The target was a dinitrogenase iron-molybdenum cofactor biosynthesis protein from a Syntrophomonadaceae bacterium, or possibly one domain of it. The binding site lay mainly on a helix near its C-terminus and the loops on either side, a surface rich in acidic and amide side chains.

Target sequence: MSKIAVCAAGESLNSTVDGRFGRCAYLILWDEDNKSFKSIPNEAAQRAHGSGTSTAQLLVSEGVKSLLVGRIGPKAFEVMNKGGIKVYQAEEGQSVQMVLDACLQGDLEEILKPNN

Starting binder, a helical miniprotein of 93 residues: SFSEEELVQKLIEVFREVVKAKSREEGMEILIKLLKEAGLDSPKIIEELERKAGMPMDRKNRQELRRFLRSQGISKSIAASIVFILKRIKKLR

The two are predicted to dock like this:
Amino acid sequence: MSKIAVCAAGESLNSTVDGRFGRCAYLILWDEDNKSFKSIPNEAAQRAHGSGTSTAQLLVSEGVKSLLVGRIGPKAFEVMNKGGIKVYQAEEGQSVQMVLDACLQGDLEEILKPNN
Amino acid sequence: SFSEEELVQKLIEVFREVVKAKSREEGMEILIKLLKEAGLDSPKIIEELERKAGMPMDRKNRQELRRFLRSQGISKSIAASIVFILKRIKKLR
């Protein structure tokens, strides 16, 4: 099971980082042990309210340990914190491959407070 | 010139080198070298990168730089990746 989640605009590693957690089109889950990924359509993004917390609860249930995002709101961040998921800063629109590599190298800045 | 995918791989390598750079000047030299190899080194682009390097790398300035790079014909993904690298360069001594 992948340990790293990326908020993405598409379902493949060739995609880009989507800007807002909870509203991204896909969650790409990278499994470093197996060097593989899966993509989950983020159906919670269609909700009028609570999309960020629903998306966050999904990541906790998937056993995610690291989340790469451009922006994250306070409610979603609280779920990440309580679920033991560390959150790292990405740049909106950047290559998923690039941000994933930076995370694996230990070179991403951790987000310690909501930044929406 | 490079395909989009090749340029992404080159920018990954640039970021890894930038993390190890000893100074902001060295980091900028690494980035600009790749931009020259890719044909993305017009005077307008280089001047704007250097100008933004002298400014706080807050969200407004990053958005402005991304829009500028896009206006110069750089794809969304490549522009955002360049901004990501510049933000890291700013953390160097």

All the structures and effects described here were computed, and none was confirmed by experiment.

At the outset, the binder's first and fifth helices met the target around its Met98, while binder arginines and lysines paired with the target's Glu91, Asp101 and Glu109. Substitutions below are always in the binder, and the residues they contact are the target's.

The first mutant, F15L/R16K/S77L, changed a phenylalanine lying against Met98, Ala102 and Asp107, an arginine salt-bridged to Asp101, and a serine at the fringe of the site. It was a far poorer predicted binder than the starting design. The model could not place it reliably, so there were no new contacts to explain the loss.

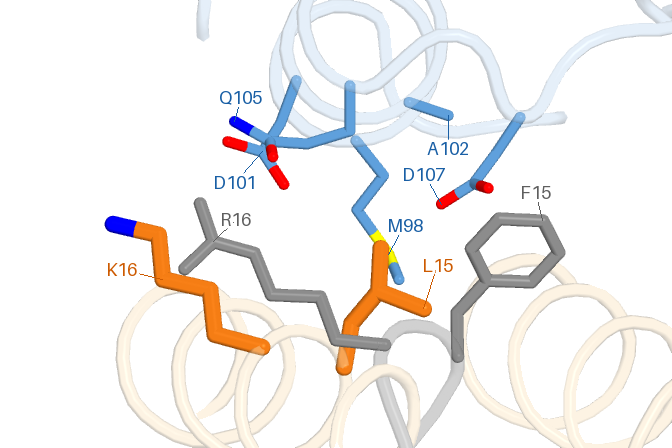
F15L and R16K near target Met98, Asp101 and Ala102, with old side chains gray, new ones orange and target residues blue. Dashes in these pictures mark polar contacts in a single prediction; a bond that most other predictions lack is treated as absent in the text.

R16Q/R59A/I85V altered the same Asp101 partner, an arginine near the like-charged Arg71, and an isoleucine resting on Met98. The predicted effect was strongly negative. Gln16 offered only a hydrogen bond, Ala59 left the interface, and Val85 hardly reached Met98. Weaker charge pairing and looser packing may have outweighed any relief from repulsion.

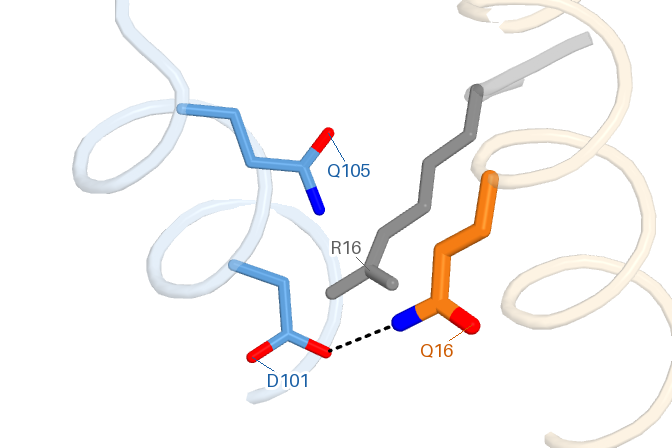
R16Q beside target Asp101 and Gln105.

In I12V/R59F, the binder's Ile12 had touched Gln97, Met98 and Asp101, and its Arg59 had faced Arg71. This mutant scored far below the start. Valine kept Gln97 and Met98 but lost Asp101, and Phe59 found no lasting partner. The binder's Val8 and Gln9 also lost contact, suggesting that the first helix sat differently.

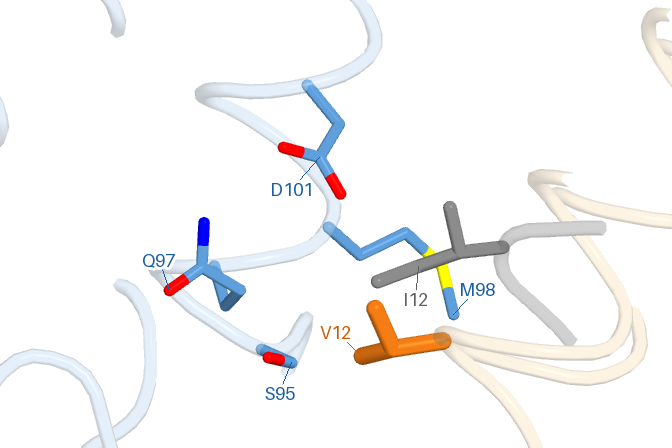
I12V among target Gln97, Met98 and Asp101.

E5Y/F84Q/K87R replaced a glutamate that grazed Asn14, a phenylalanine lodged among Glu91, Gln94, Met98, Ala102 and Leu108, and a lysine paired with Glu109. It was a better predicted binder and became the best design so far. The binder shifted on the target: Tyr5 lay against Asn14, Gln84 hydrogen-bonded to Gln94 while still touching Met98 and Ala102, and Arg87 bonded to the backbone of Asp107. The binder's Phe15 and Val19 now reached Gln105. A slimmer residue 84 may have allowed this new seating, although no substitution was tested alone.

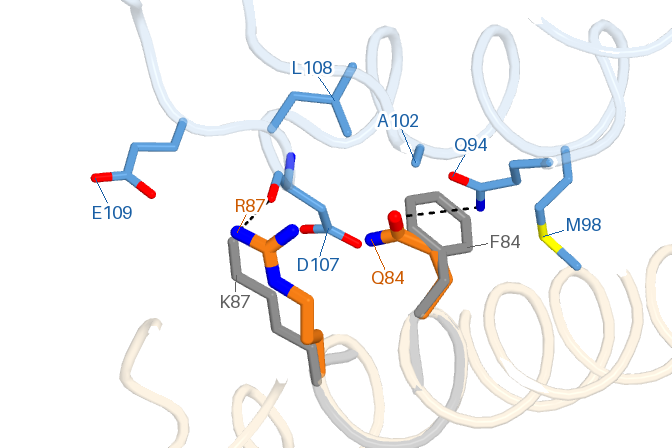
F84Q and K87R near target Gln94, Met98 and Asp107, with the old binder laid onto the new pose.

On that background, S81N/Q84L changed a serine just within reach of Met98 and the glutamine bonded to Gln94. The predicted effect was negative. Asn81 pressed on Met98, and Leu84 touched Met98, Ala102 and Leu108. The lost side-chain hydrogen bond or crowding at position 81 could have offset the added packing.

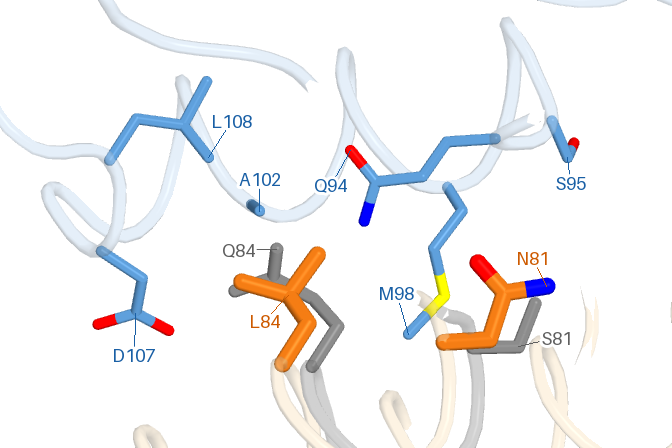
Q84L and S81N near target Gln94, Met98 and Leu108.

F15Y/R59F modified the ring covering Met98, Asp101, Ala102 and Gln105, along with an arginine that now paired with Glu109. It scored below the best design so far. Tyr15 gained a hydrogen bond to Asp107 but left Met98, and Phe59 lay against Gln89. Giving up a salt bridge for that contact was plausibly a poor trade.

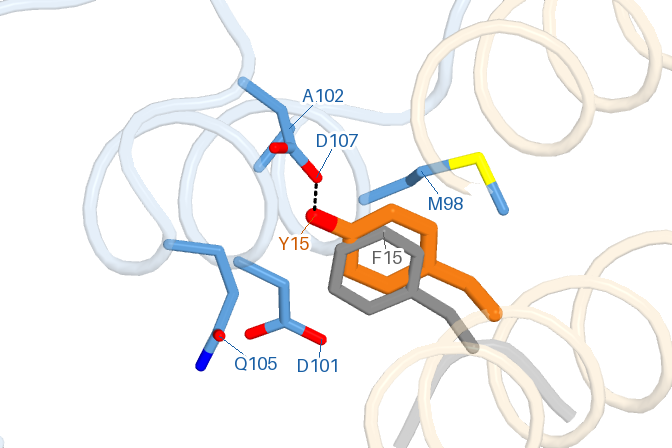
F15Y among target Met98, Ala102 and Asp107.

F15M/K76N/Q84R replaced that same ring, a lysine paired with Glu92, and the glutamine bonded to Gln94. The result was a much poorer predicted binder with no dependable binding geometry. A long, charged arginine may have fitted badly beside the nonpolar Met98 and Ala102, but this remained an inference.

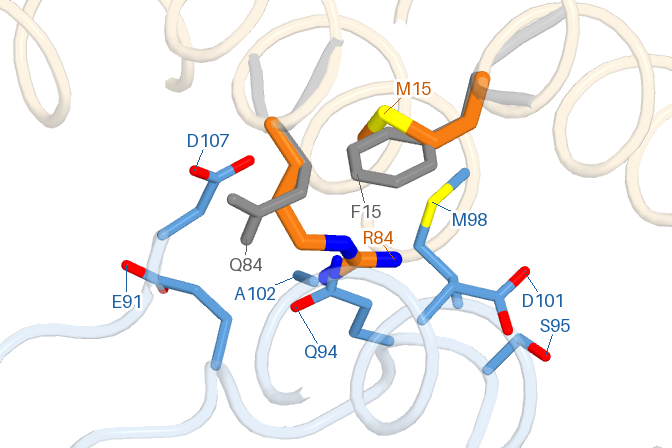
F15M and Q84R near target Gln94, Met98 and Ala102, with the mutant laid onto the earlier pose.

Next came V8F/R16K/K91N. In the binder, Val8 had brushed Ser95, Arg16 had paired with Asp101, and Lys91 had held both Asp107 and the backbone of Gly106. The predicted effect was large and negative. Phe8 spread over Thr16, Gln94 and Ser95, Lys16 only skimmed Gln97, and Asn91 hydrogen-bonded to Asp107. Two salt bridges were gone, and the bulky ring may have displaced the first helix, since the binder's Ile12 left Gln97 and Met98.

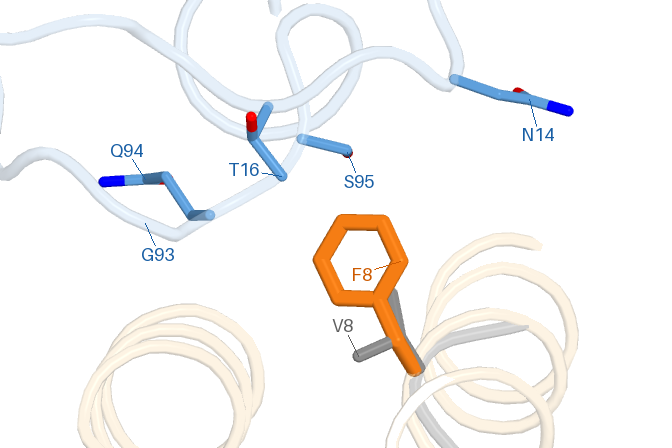
V8F near target Thr16, Gln94 and Ser95, with the old binder laid onto the new pose.

I12L/R87Y/K91H exchanged the isoleucine on Gln97 and Met98 and two basic residues that gripped the loop around Asp107. It scored about level with the best design so far, which was retained. Leu12 kept both contacts, Tyr87 lay against Asp107, and His91 made no steady contact. Packing may have compensated for the lost polar bonds.

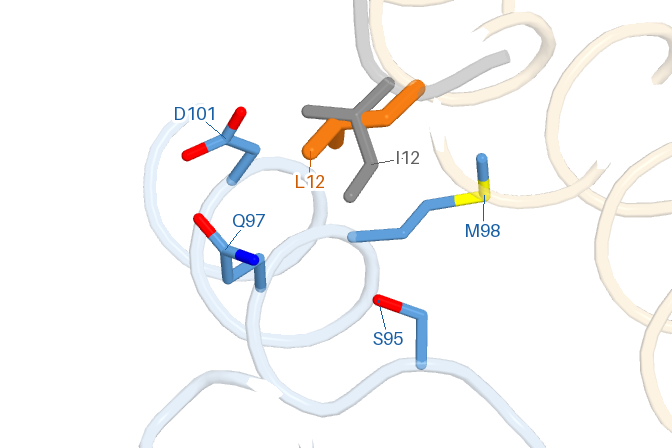
I12L beside target Gln97 and Met98.

S81I/R88N changed the small serine near Met98 and an arginine salt-bridged to Asp107. This mutant fell far below the best design so far, and its placement was uncertain. Added bulk near Met98 and the loss of a charge pair were both possible causes.

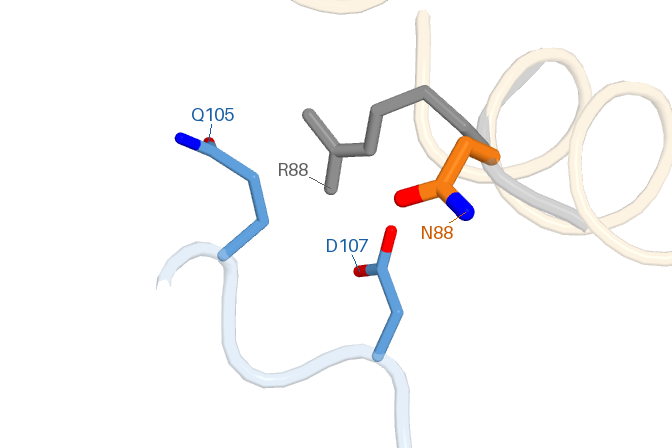
R88N near target Gln105 and Asp107, with the mutant laid onto the earlier pose.

Q9V/R16F put hydrophobic residues in place of a glutamine bonded to Asn14 and the arginine paired with Asp101. The predicted effect was sharply negative. No trustworthy complex emerged, perhaps because neither new side chain could satisfy those polar partners.

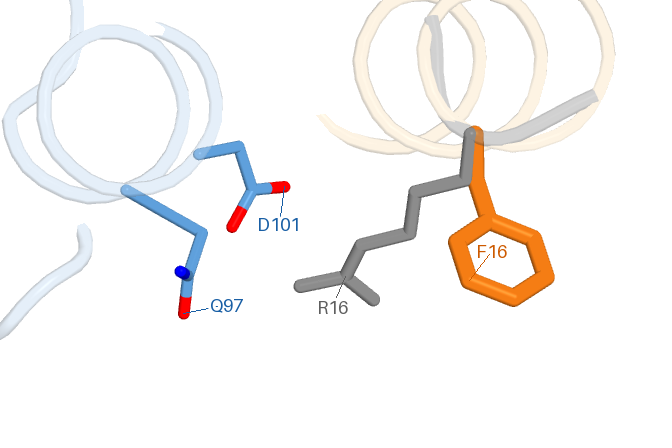
R16F near target Gln97 and Asp101, with the mutant laid onto the earlier pose.

I12V/Q84L revisited the isoleucine on Gln97 and Met98 and the glutamine on Gln94, Met98 and Ala102. It was a better predicted binder and was carried forward as the best design so far. Val12 kept its two partners, and Leu84 nestled among Met98, Ala102, Asp107 and Leu108, where a nonpolar side chain probably filled the space better. The binder's Val8 returned to Ser95, and its Lys76 paired with Glu91. Both substitutions had appeared in poorer mutants, so their value evidently depended on the residues around them.

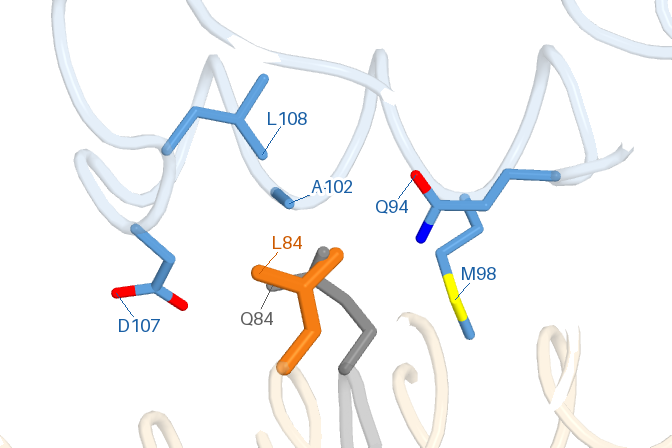
Q84L among target Met98, Ala102, Asp107 and Leu108.

S81V/R87H then replaced a serine that now hydrogen-bonded to Gln94 and touched Met98, and the arginine bonded to the Asp107 backbone. It scored well below the best design so far. Val81 kept only Met98, and His87 scarcely reached Asp107. Losing a hydrogen bond on each side of the central packing was a likely reason.

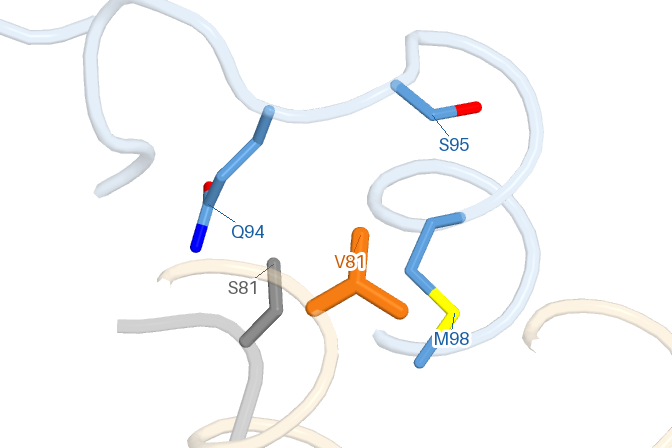
S81V beside target Gln94 and Met98.

Y5D/L84F/R87K altered a tyrosine now barely at Asn14, the leucine beside Met98 and Leu108, and the arginine on the Asp107 backbone. The predicted effect was heavily negative. Asp5 had no steady partner, and the binder shifted, with Phe84 against Gln94, Met98, Ala102 and Leu108 and Lys87 paired with Glu109. The two restored starting residues seemed to bring back the original seating, including the binder's Arg59 near the like-charged Arg71.

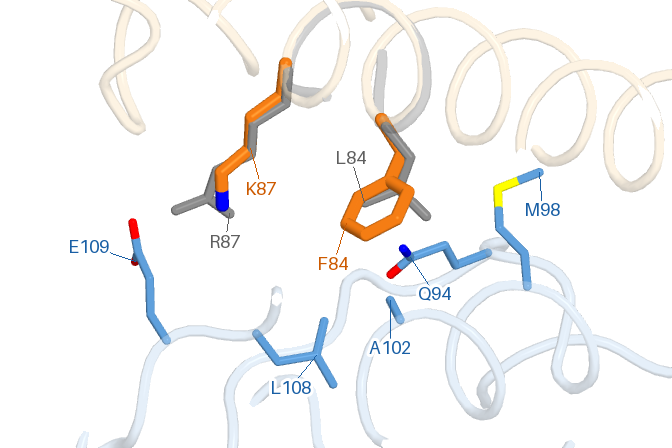
L84F and R87K near target Met98, Leu108 and Glu109, with the old binder laid onto the new pose.

S77W/L84V enlarged a serine lying on Gly93 and Gln94 and shortened the leucine that spanned Met98 to Leu108. This was a far poorer predicted binder. Trp77 touched Thr16 and Gln94, while Val84 reached only Met98. Valine was probably too short for its hollow, and tryptophan may have wedged the surfaces apart.

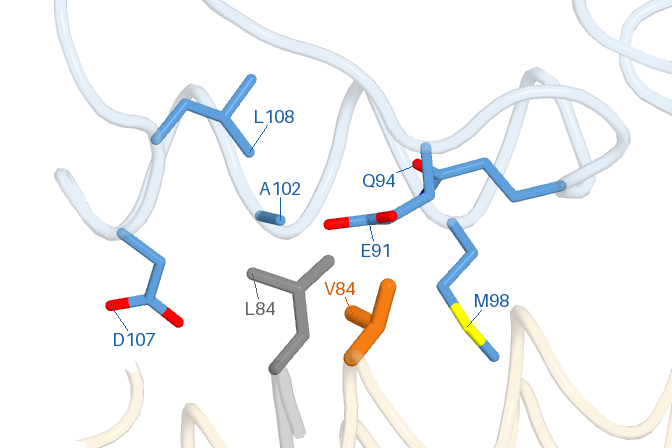
L84V near target Met98, Ala102 and Leu108.

F15Y/G54K changed the ring over Met98, Asp101, Ala102 and Gln105, plus a glycine away from the interface. The predicted effect was neutral, and neither substitution was kept. Tyr15 preserved the packing and added a hydrogen bond to Asp107, while Lys54 stayed clear of the target. The new bond may only have repaid the cost of taking those groups out of water.

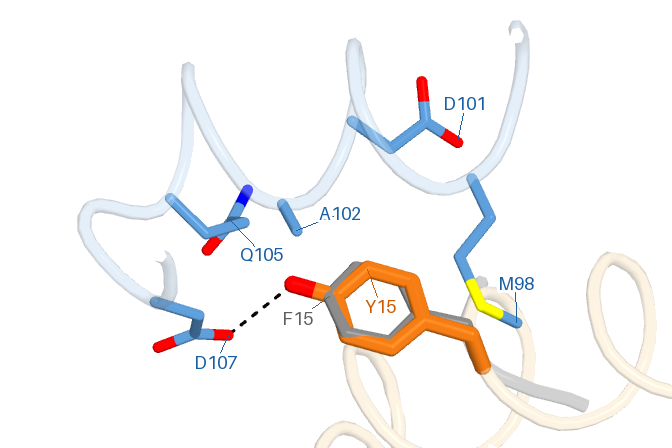
F15Y among target Met98, Gln105 and Asp107.

F15M/R16K replaced the same ring and the arginine paired with Asp101. It scored about the same as the best design so far, which stayed in place. Met15 touched only Met98, and Lys16 merely grazed Gln97. The binder's Arg87 gained a salt bridge to Asp107, but the contacts did not fully explain the tolerance. On this background, neither the ring nor the Asp101 bridge appeared indispensable.

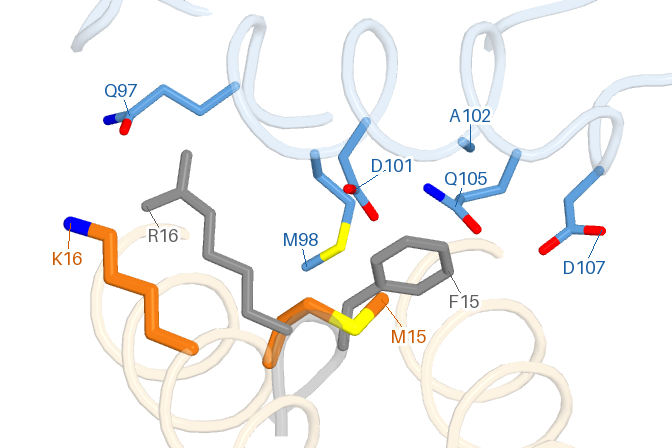
F15M and R16K near target Gln97, Met98 and Asp101.

R62E/K76R/R88F changed three basic residues, paired respectively with Glu109, Glu91 and Asp107; the binder's Arg88 also bonded to the Gln105 backbone. The mutant was a poorer predicted binder. Glu62 had no steady partner, Arg76 touched Glu91 without a salt bridge, and Phe88 lay on Gln105. A poorer charge match with the acidic site was the likely cause, and the binder's Leu84 also lost some packing.

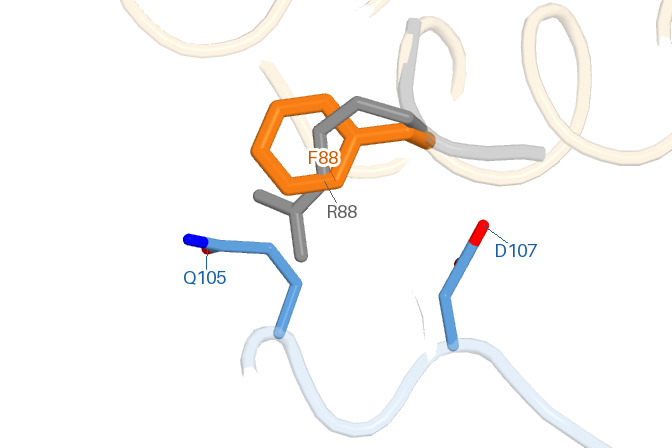
R88F beside target Gln105 and Asp107.

Q9I/L84M exchanged a glutamine loosely near Asn14 and Gln97 and the leucine among Met98, Ala102, Asp107 and Leu108. The predicted effect was negative. Ile9 made no lasting contact, Met84 kept all its partners but Asp107, and the binder's Lys76 lost Glu91. Flexible methionine may have fitted less snugly than branched leucine.

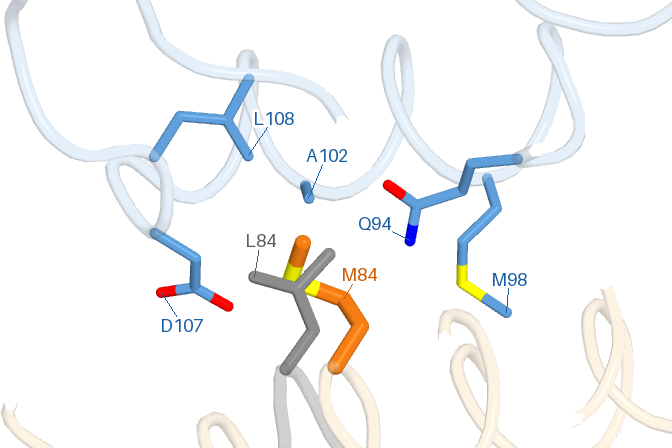
L84M among target Met98, Ala102 and Leu108.

The best design overall was therefore the I12V/Q84L mutant, which differed from the start by E5Y/I12V/F84L/K87R. It was a far better predicted binder than the starting design, with a confidently modelled interface.

Final sequence: SFSEYELVQKLVEVFREVVKAKSREEGMEILIKLLKEAGLDSPKIIEELERKAGMPMDRKNRQELRRFLRSQGISKSIAASIVLILRRIKKLR

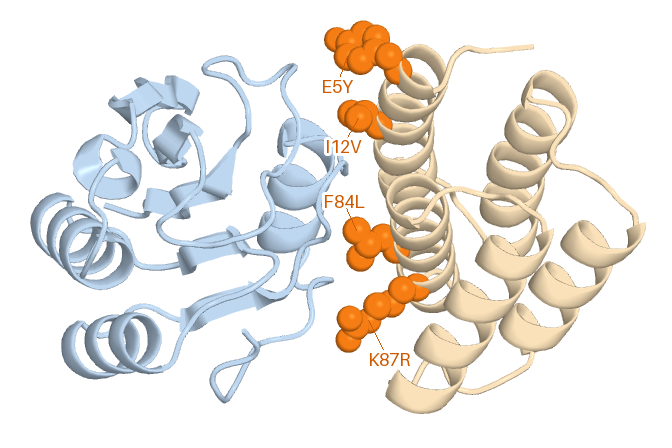
The final complex, with the target pale blue, the binder pale orange and side chains that differ from the start as orange spheres.

Taken together, the predictions favored a nonpolar core around the target's Met98, supplied by binder positions 12, 15, 84 and 85. Leucine at 84 reached Ala102 and Leu108 as well, whereas mutants with valine, methionine, phenylalanine or arginine there scored lower. Position 12 took an aliphatic residue, and 15 accepted phenylalanine, tyrosine or methionine, depending on context. Small residues were preferred facing the target's Gly93 to Ser95: valine at 8 and serines at 77 and 81.

Around that core, the predictions favored basic side chains. The binder's Arg87, Arg88 and Lys91 held the target's Asp107 and the nearby backbone, while Arg16, Arg62 and Lys76 met the target's Asp101, Glu109 and Glu91. Some of these bonds could be spared, but the modelled outcomes argued against stripping the positive charges wholesale, adding bulk at 8, 77 or 81, or underfilling position 84. Because the substitutions always came in groups, these preferences applied more firmly to combinations than to any single residue.